Designing an antibody against a Patulibacter phosphopantetheine-binding protein

Target sequence: MTPAETSPVPRTIEELRRTVGGLVGEDPDAISDDDDLVLDWALDSVRAMTFVGGLRKAGVEVTLLELTEAPTLSAWWALISARADGAR

Starting antibody Fv, with heavy and light chains each numbered sequentially: VH: QVQLVQSGAEVKKPGASVKVSCKASGYTFTIHLIHWVRQAPGQGLEWMGNILPSVGLTNYAEKFKNRVTMTRDTSISTAYMELSRLRSDDTAVYYCARSESGPKLDYWGQGTLVTVSS VL: DIVMTQSPLSLPVTPGEPASISCRSSQNLVRRRGIQPLEWYLQKPGQSPQLLIYKVSNRFSGVPDRFSGSGSGTDFTLKISRVEAEDVGVYYCFQSSKLSATFGQGTKVEIK

Predicted starting complex, target first:
Amino acid sequence: MTPAETSPVPRTIEELRRTVGGLVGEDPDAISDDDDLVLDWALDSVRAMTFVGGLRKAGVEVTLLELTEAPTLSAWWALISARADGAR
Amino acid sequence: QVQLVQSGAEVKKPGASVKVSCKASGYTFTIHLIHWVRQAPGQGLEWMGNILPSVGLTNYAEKFKNRVTMTRDTSISTAYMELSRLRSDDTAVYYCARSESGPKLDYWGQGTLVTVSS
Amino acid sequence: DIVMTQSPLSLPVTPGEPASISCRSSQNLVRRRGIQPLEWYLQKPGQSPQLLIYKVSNRFSGVPDRFSGSGSGTDFTLKISRVEAEDVGVYYCFQSSKLSATFGQGTKVEIK
Repeated sequence: MTPAETSPVPRTIEELRRTVGGLVGEDPDAISDDDDLVLDWALDSVRAMTFVGGLRKAGVEVTLLELTEAPTLSAWWALISARADGAR
Repeated sequence: QVQLVQSGAEVKKPGASVKVSCKASGYTFTIHLIHWVRQAPGQGLEWMGNILPSVGLTNYAEKFKNRVTMTRDTSISTAYMELSRLRSDDTAVYYCARSESGPKLDYWGQGTLVTVSS
Repeated sequence: DIVMTQSPLSLPVTPGEPASISCRSSQNLVRRRGIQPLEWYLQKPGQSPQLLIYKVSNRFSGVPDRFSGSGSGTDFTLKISRVEAEDVGVYYCFQSSKLSATFGQGTKVEIK
């Protein structure tokens, strides 16, 4: 078993897409990088906070406000990858 | 190659609880939903719920939400389904299944027979 | 919950002839971006279920082209163009909507 296979932190935007598909209960292949996850995909604050909590437990410090200010896969990926690089 | 291997058969008395495990291998465990589906003897498939392993988010069928708990241990790529306050009509084979994309249940475990009898 | 109703529930067939199974949902299954998460599964005797069709009409890898799916909204059909002995078992339609999912009752296909 490797840490990457069990980590809640997405290692690629494709892994993030799959995670977000699970958060909203929709086909991840239908979610475009720049879709508004709140308005287009009905992501609610409880599920977003669950995701934030998972990232924080893995050492990636993000806030709900940061994720909801730009609620797209591309913006989330940029934030997560930058903060995950710092944790390495 | 994706594989889901479940724990062995269980015999329980009414009122007890059962916890079935599902060990996953051959893919990135944390980003694919694990679904739990049961099948009573001679009857059809019944969806119980799912879990997103990365964060532990669960969705339960209304029929089971007061008695079922789905969990996982990501360090050993294992999902769990626990059903409490068992009744005789909970006798069934319980399956875990992976969702590749959406609800597309592409790989299934071998099933776990749970027998509830007085 | 969305109720999935299959017809017929028992389908005796002669090898080489076509078979058709209907599935009706209690609610429209069209999701965002036109996606319809309607699937068909086969459970052969003594085996775990296996995926045949996803998104109404897409055959899963390794599924023979004699299996086809069609339909839209609330009405869906699985067709087997020429039934073979290995096709016996129980066929289930399956939907998910938002964060919930439901199987139909199953259609038992057997050789007569």

All structures and binding effects here are computed rather than measured, and may be mistaken.

Q: If heavy T28->D and light L99->Q go in together, is the predicted complex more or less stable?

A: Far less stable, with no reliable pose. Heavy T28, in CDR-H1, only grazes the target, while light L99, in CDR-L3, rests against target V24, G25 and R47. Polar glutamine may suit that partly nonpolar patch poorly, but the two edits cannot be judged separately. The starting design remains the baseline.

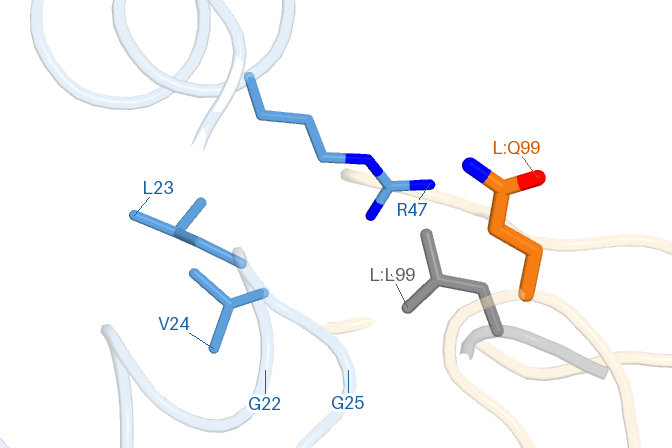
Light L99->Q near target V24, G25 and R47, with the old side chain gray, the new one orange and target residues blue. These views use one predicted model apiece and draw its polar contacts as dashes; the description keeps to bonds found in a majority of the models.

Q: How would heavy V55->K, in CDR-H2, change the modelled interaction?

A: It would weaken it greatly. The valine sits against target T50 and F51, whereas the lysine variant finds no dependable pose. A long, charged side chain probably fits badly on this hydrophobic spot. The baseline stands.

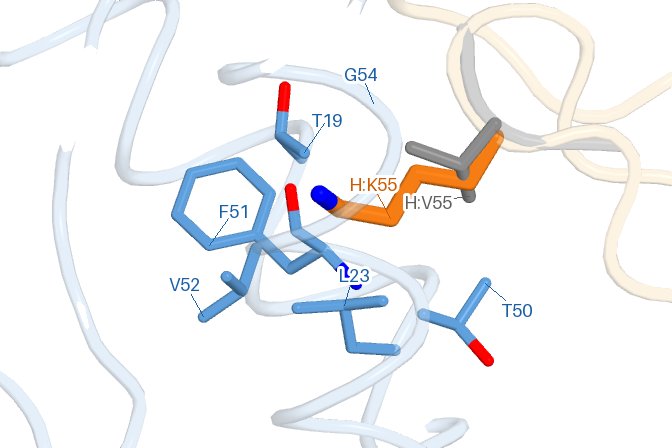
Heavy V55->K, laid onto the earlier design's pose, near target T50 and F51.

Q: Does heavy V55->H improve predicted binding, or is it a liability?

A: It's a liability. Histidine still meets target T50 and F51, while light R33 leaves target W41 for hydrogen bonds to target A30 and S32. Together with the lysine result, this suggests that heavy position 55 prefers something small and nonpolar. Valine stays.

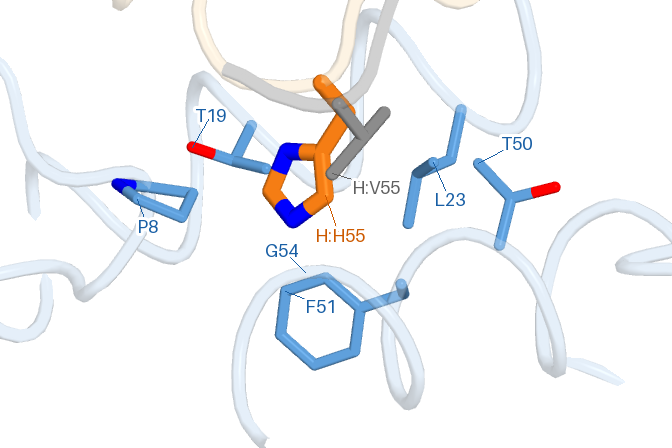
Heavy V55->H beside target T50 and F51.

Q: With heavy S54->L in CDR-H2, is the computed complex more or less stable?

A: More stable. Serine touches only target P8, but leucine reaches P8, V9, P10 and T19, plausibly burying nonpolar surface that serine leaves open. Heavy G26 and F29 also gain backbone hydrogen bonds to target E5. This design becomes the baseline.

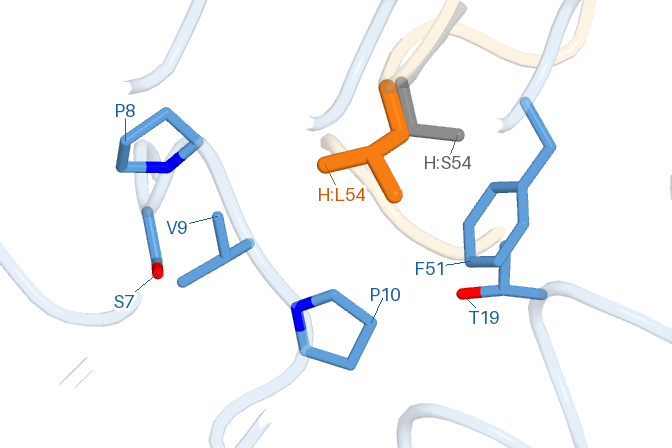
Heavy S54->L among target P8, V9, P10 and T19.

Q: What would heavy F29->L, in CDR-H1, do to the predicted interaction?

A: It would weaken it sharply. The backbone hydrogen bonds from heavy positions 26 and 29 to target E5 disappear, as do the contacts of heavy S101 with target D27 and light R33 with target W41. Since F29 binds through its backbone, its ring may matter by holding the loop in shape. The edit is dropped.

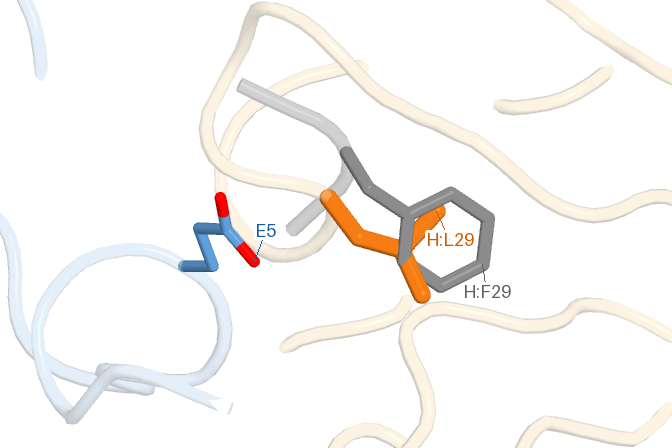
Heavy F29->L near target E5.

Q: Is heavy L54->F expected to help binding or hurt it?

A: Neither; it's about neutral. The ring keeps leucine's partners and adds target F51, G54 and L55. However, heavy V55 loses target F51, heavy T30 loses target T6, and heavy G26 loses its bond to target E5. The gains and losses seem to cancel, and leucine stays.

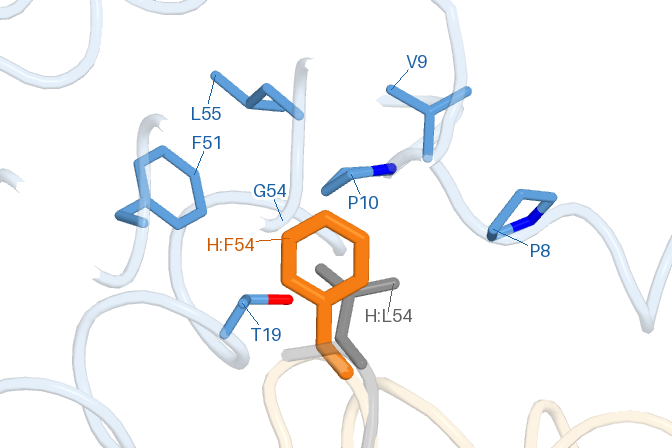
Heavy L54->F with target P8, V9, P10, T19, F51, G54 and L55.

Q: If heavy N59->D goes into CDR-H2, does predicted stability rise or fall?

A: It rises. Asparagine's hydrogen bond to target R47 becomes a salt bridge. Aspartate is nearly the same shape, so its negative charge is the likely advantage, even though a few contacts elsewhere lapse, including light L99 with that same arginine. The edit joins the baseline.

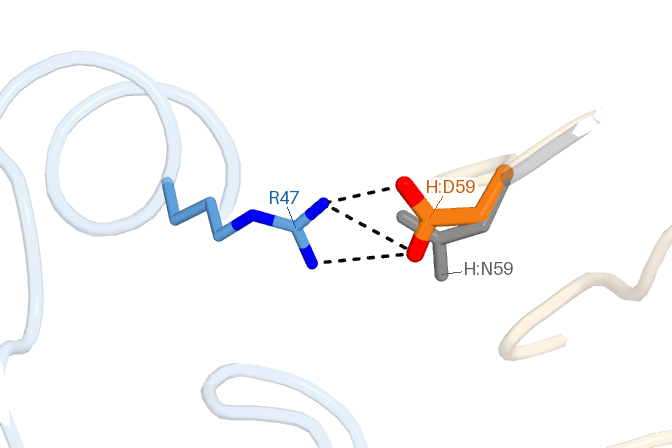
Heavy N59->D facing target R47.

Q: How would heavy T30->A with light R32->P, in CDR-H1 and CDR-L1, change the modelled interaction?

A: It likely wouldn't change it. Alanine gives up threonine's contact with target T6 and its hydrogen bond to the target S7 backbone. Proline keeps target W41 but loses arginine's salt bridge to target E26 and its bond to the target D40 backbone. New hydrogen bonds from heavy T28 to target A4 and E15 may compensate. Neither edit is kept.

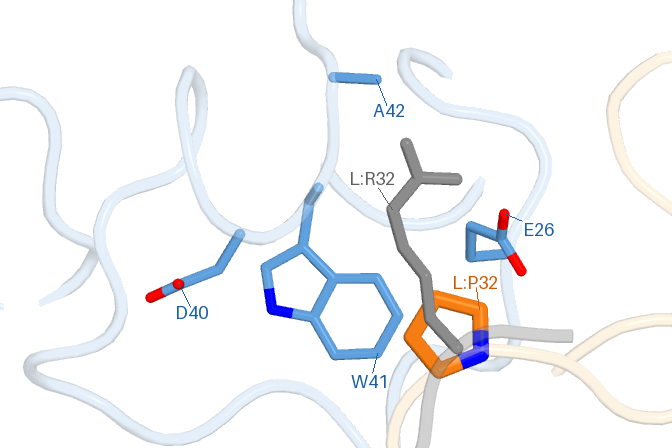
Light R32->P near target E26, D40 and W41.

Q: Do heavy I31->S and L52->F, in CDR-H1 and CDR-H2, improve predicted binding, or are they a liability?

A: They're a serious liability. Isoleucine lies against target E15 and R18, while serine holds no lasting contact. Phenylalanine touches target T19 and G22 in place of leucine's G22 and L23. The pose moves, and the heavy chain's bonds to target E5 vanish. Lost packing, extra bulk or both could be responsible. The baseline is unchanged.

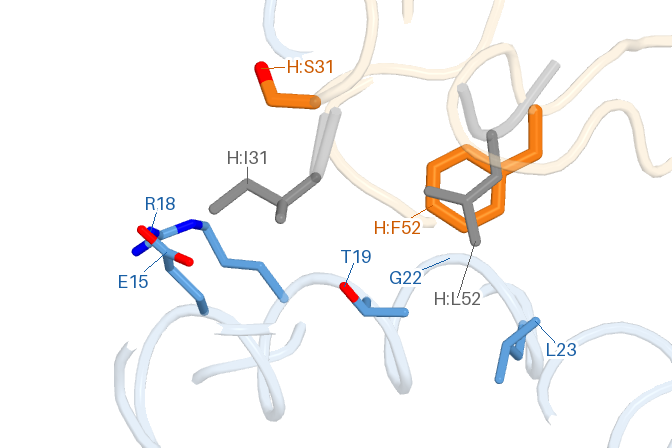
Heavy I31->S and L52->F with target E15, R18, T19, G22 and L23.

Q: With light P37->Y in CDR-L1 and light K98->Q in CDR-L3, is the computed complex more or less stable?

A: More stable. Proline makes no consistent contact, but tyrosine lies against target E26 and D27, hydrogen bonding to E26 and to the D27 backbone. Glutamine settles on target V24, which lysine only brushes. Either edit or both may supply the gain, which comes despite light R31 losing its salt bridge to target E26. Both enter the baseline.

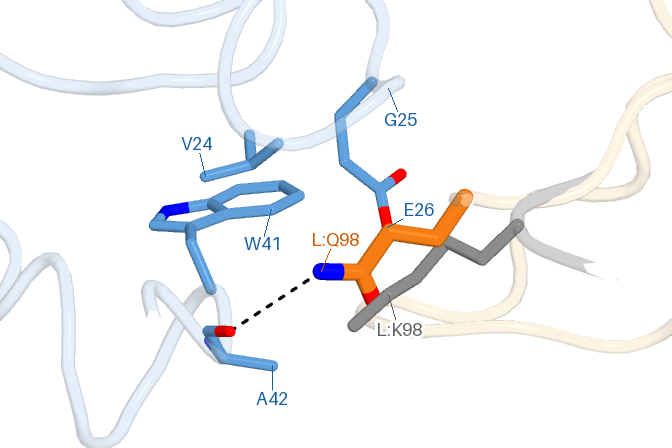
Light K98->Q near target V24, E26 and A42.

Q: How would heavy F29->Y alter the predicted interaction?

A: It likely wouldn't alter it. Tyrosine preserves the backbone hydrogen bond to target E5 that leucine loses, supporting the idea that an aromatic ring braces this loop. Phenylalanine stays.

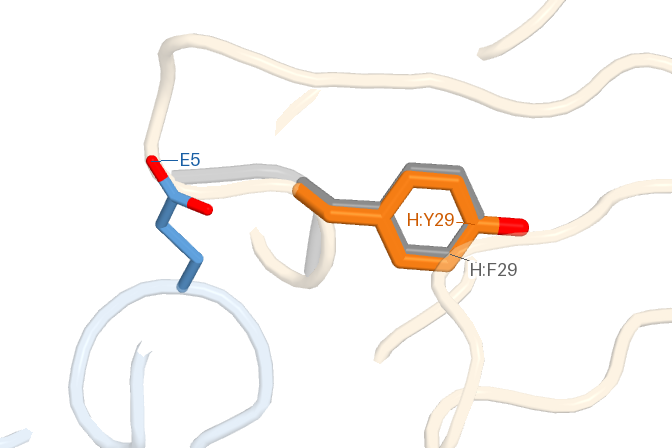
Heavy F29->Y near target E5.

Q: Is heavy L54->Y an asset or a liability for modelled binding?

A: A liability. Tyrosine reaches target F51 and G54 and hydrogen bonds to the target L55 backbone, but lets go of target V9 and P10. Heavy F29, T30 and V55 lose target E5, T6 and F51, respectively. As phenylalanine is tolerated, the added hydroxyl may push the ring out of a snug fit. Leucine remains.

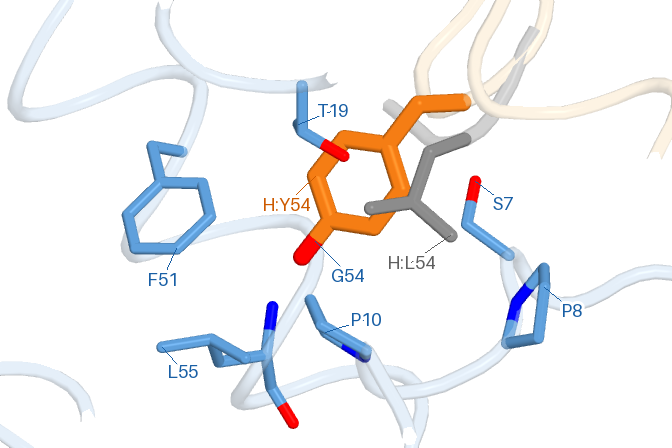
Heavy L54->Y among target P8, P10, T19, F51, G54 and L55.

Q: If heavy T28->F goes into CDR-H1 and heavy E100->Y into CDR-H3, is the predicted complex more or less stable?

A: Less stable. Where threonine makes only glancing contact, phenylalanine spreads over target E5, T6, S7, R11 and E15. Heavy position 100 barely reaches target R18 with either side chain. Heavy F29 and T30 lose target E5 and T6, so the new ring may displace useful contacts, though this round cannot separate the edits. Both are discarded.

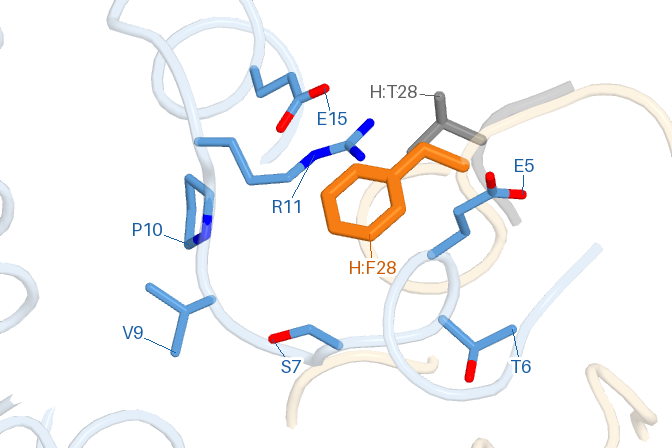
Heavy T28->F against target E5, T6, S7, R11 and E15.

Q: How would light R33->N, in CDR-L1, affect the computed interaction?

A: It would weaken it. Arginine forms salt bridges with target D35 and D40 while resting on target W41. Asparagine keeps W41 and hydrogen bonds to target E26, but both bridges go, and light R32 slips off W41. This acidic patch appears to favor a long, positive side chain, so arginine stays.

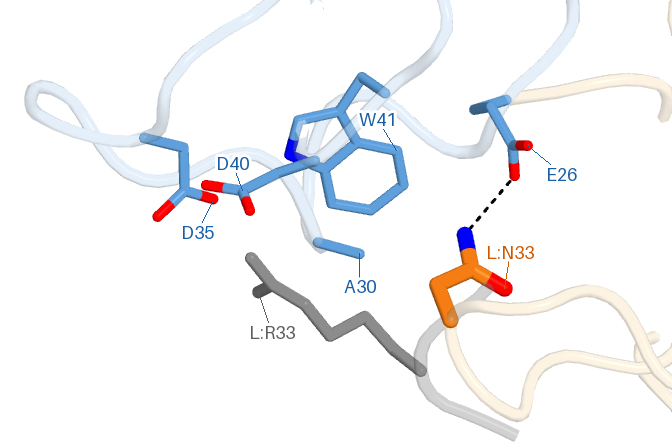
Light R33->N near target E26, D35, D40 and W41.

Q: Does heavy G26->N, in CDR-H1, improve predicted binding, or is it a liability?

A: Neither; it's roughly neutral. Glycine only skims target E5 in the baseline, and asparagine bonds to it through its own backbone. The new side chain seems to add little, and the edit is not kept.

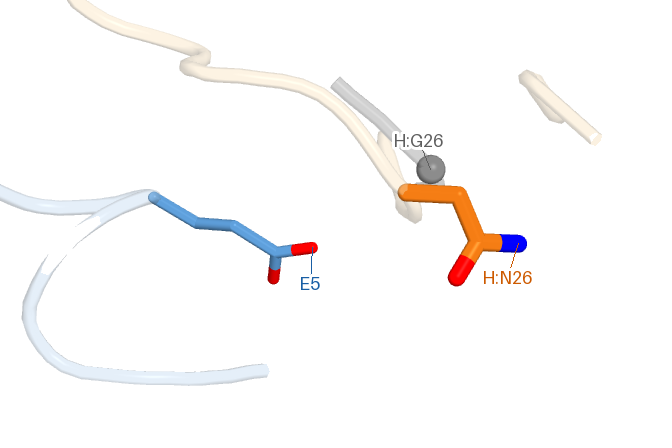
Heavy G26->N near target E5.

The best design carries heavy S54->L, heavy N59->D, light P37->Y and light K98->Q. It has a confidently modelled interface and is predicted to bind far better than the start.

Its sequence: VH: QVQLVQSGAEVKKPGASVKVSCKASGYTFTIHLIHWVRQAPGQGLEWMGNILPLVGLTDYAEKFKNRVTMTRDTSISTAYMELSRLRSDDTAVYYCARSESGPKLDYWGQGTLVTVSS VL: DIVMTQSPLSLPVTPGEPASISCRSSQNLVRRRGIQYLEWYLQKPGQSPQLLIYKVSNRFSGVPDRFSGSGSGTDFTLKISRVEAEDVGVYYCFQSSQLSATFGQGTKVEIK

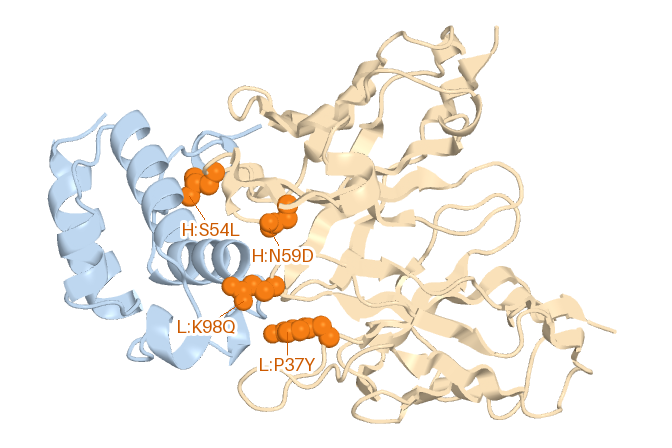
The final complex, with the target pale blue, the antibody pale orange and side chains that differ from the start as orange spheres.

The predictions favor aliphatic side chains in CDR-H2: heavy L54 on target P8, V9, P10 and T19, heavy V55 on target T50 and F51, and heavy L52 and L57 around target L23. In CDR-H1, they favor an aromatic residue at heavy 29, whose backbone meets target E5, and retain heavy I31 against target E15 and R18.

They also favor matched charges, with heavy D59 opposite target R47 and light R33 opposite target D35 and D40, while light K55 pairs with target D27 in the best design. Light Y37 on target E26 and D27 and light Q98 on target V24 are supported as a pair.

The models argue against lysine or histidine at heavy 55, leucine at heavy 29, tyrosine at heavy 54 and asparagine at light 33. Larger rings deserve caution at heavy 28 and 54, where the designs that gain contacts with them also lose neighboring ones and show no predicted benefit.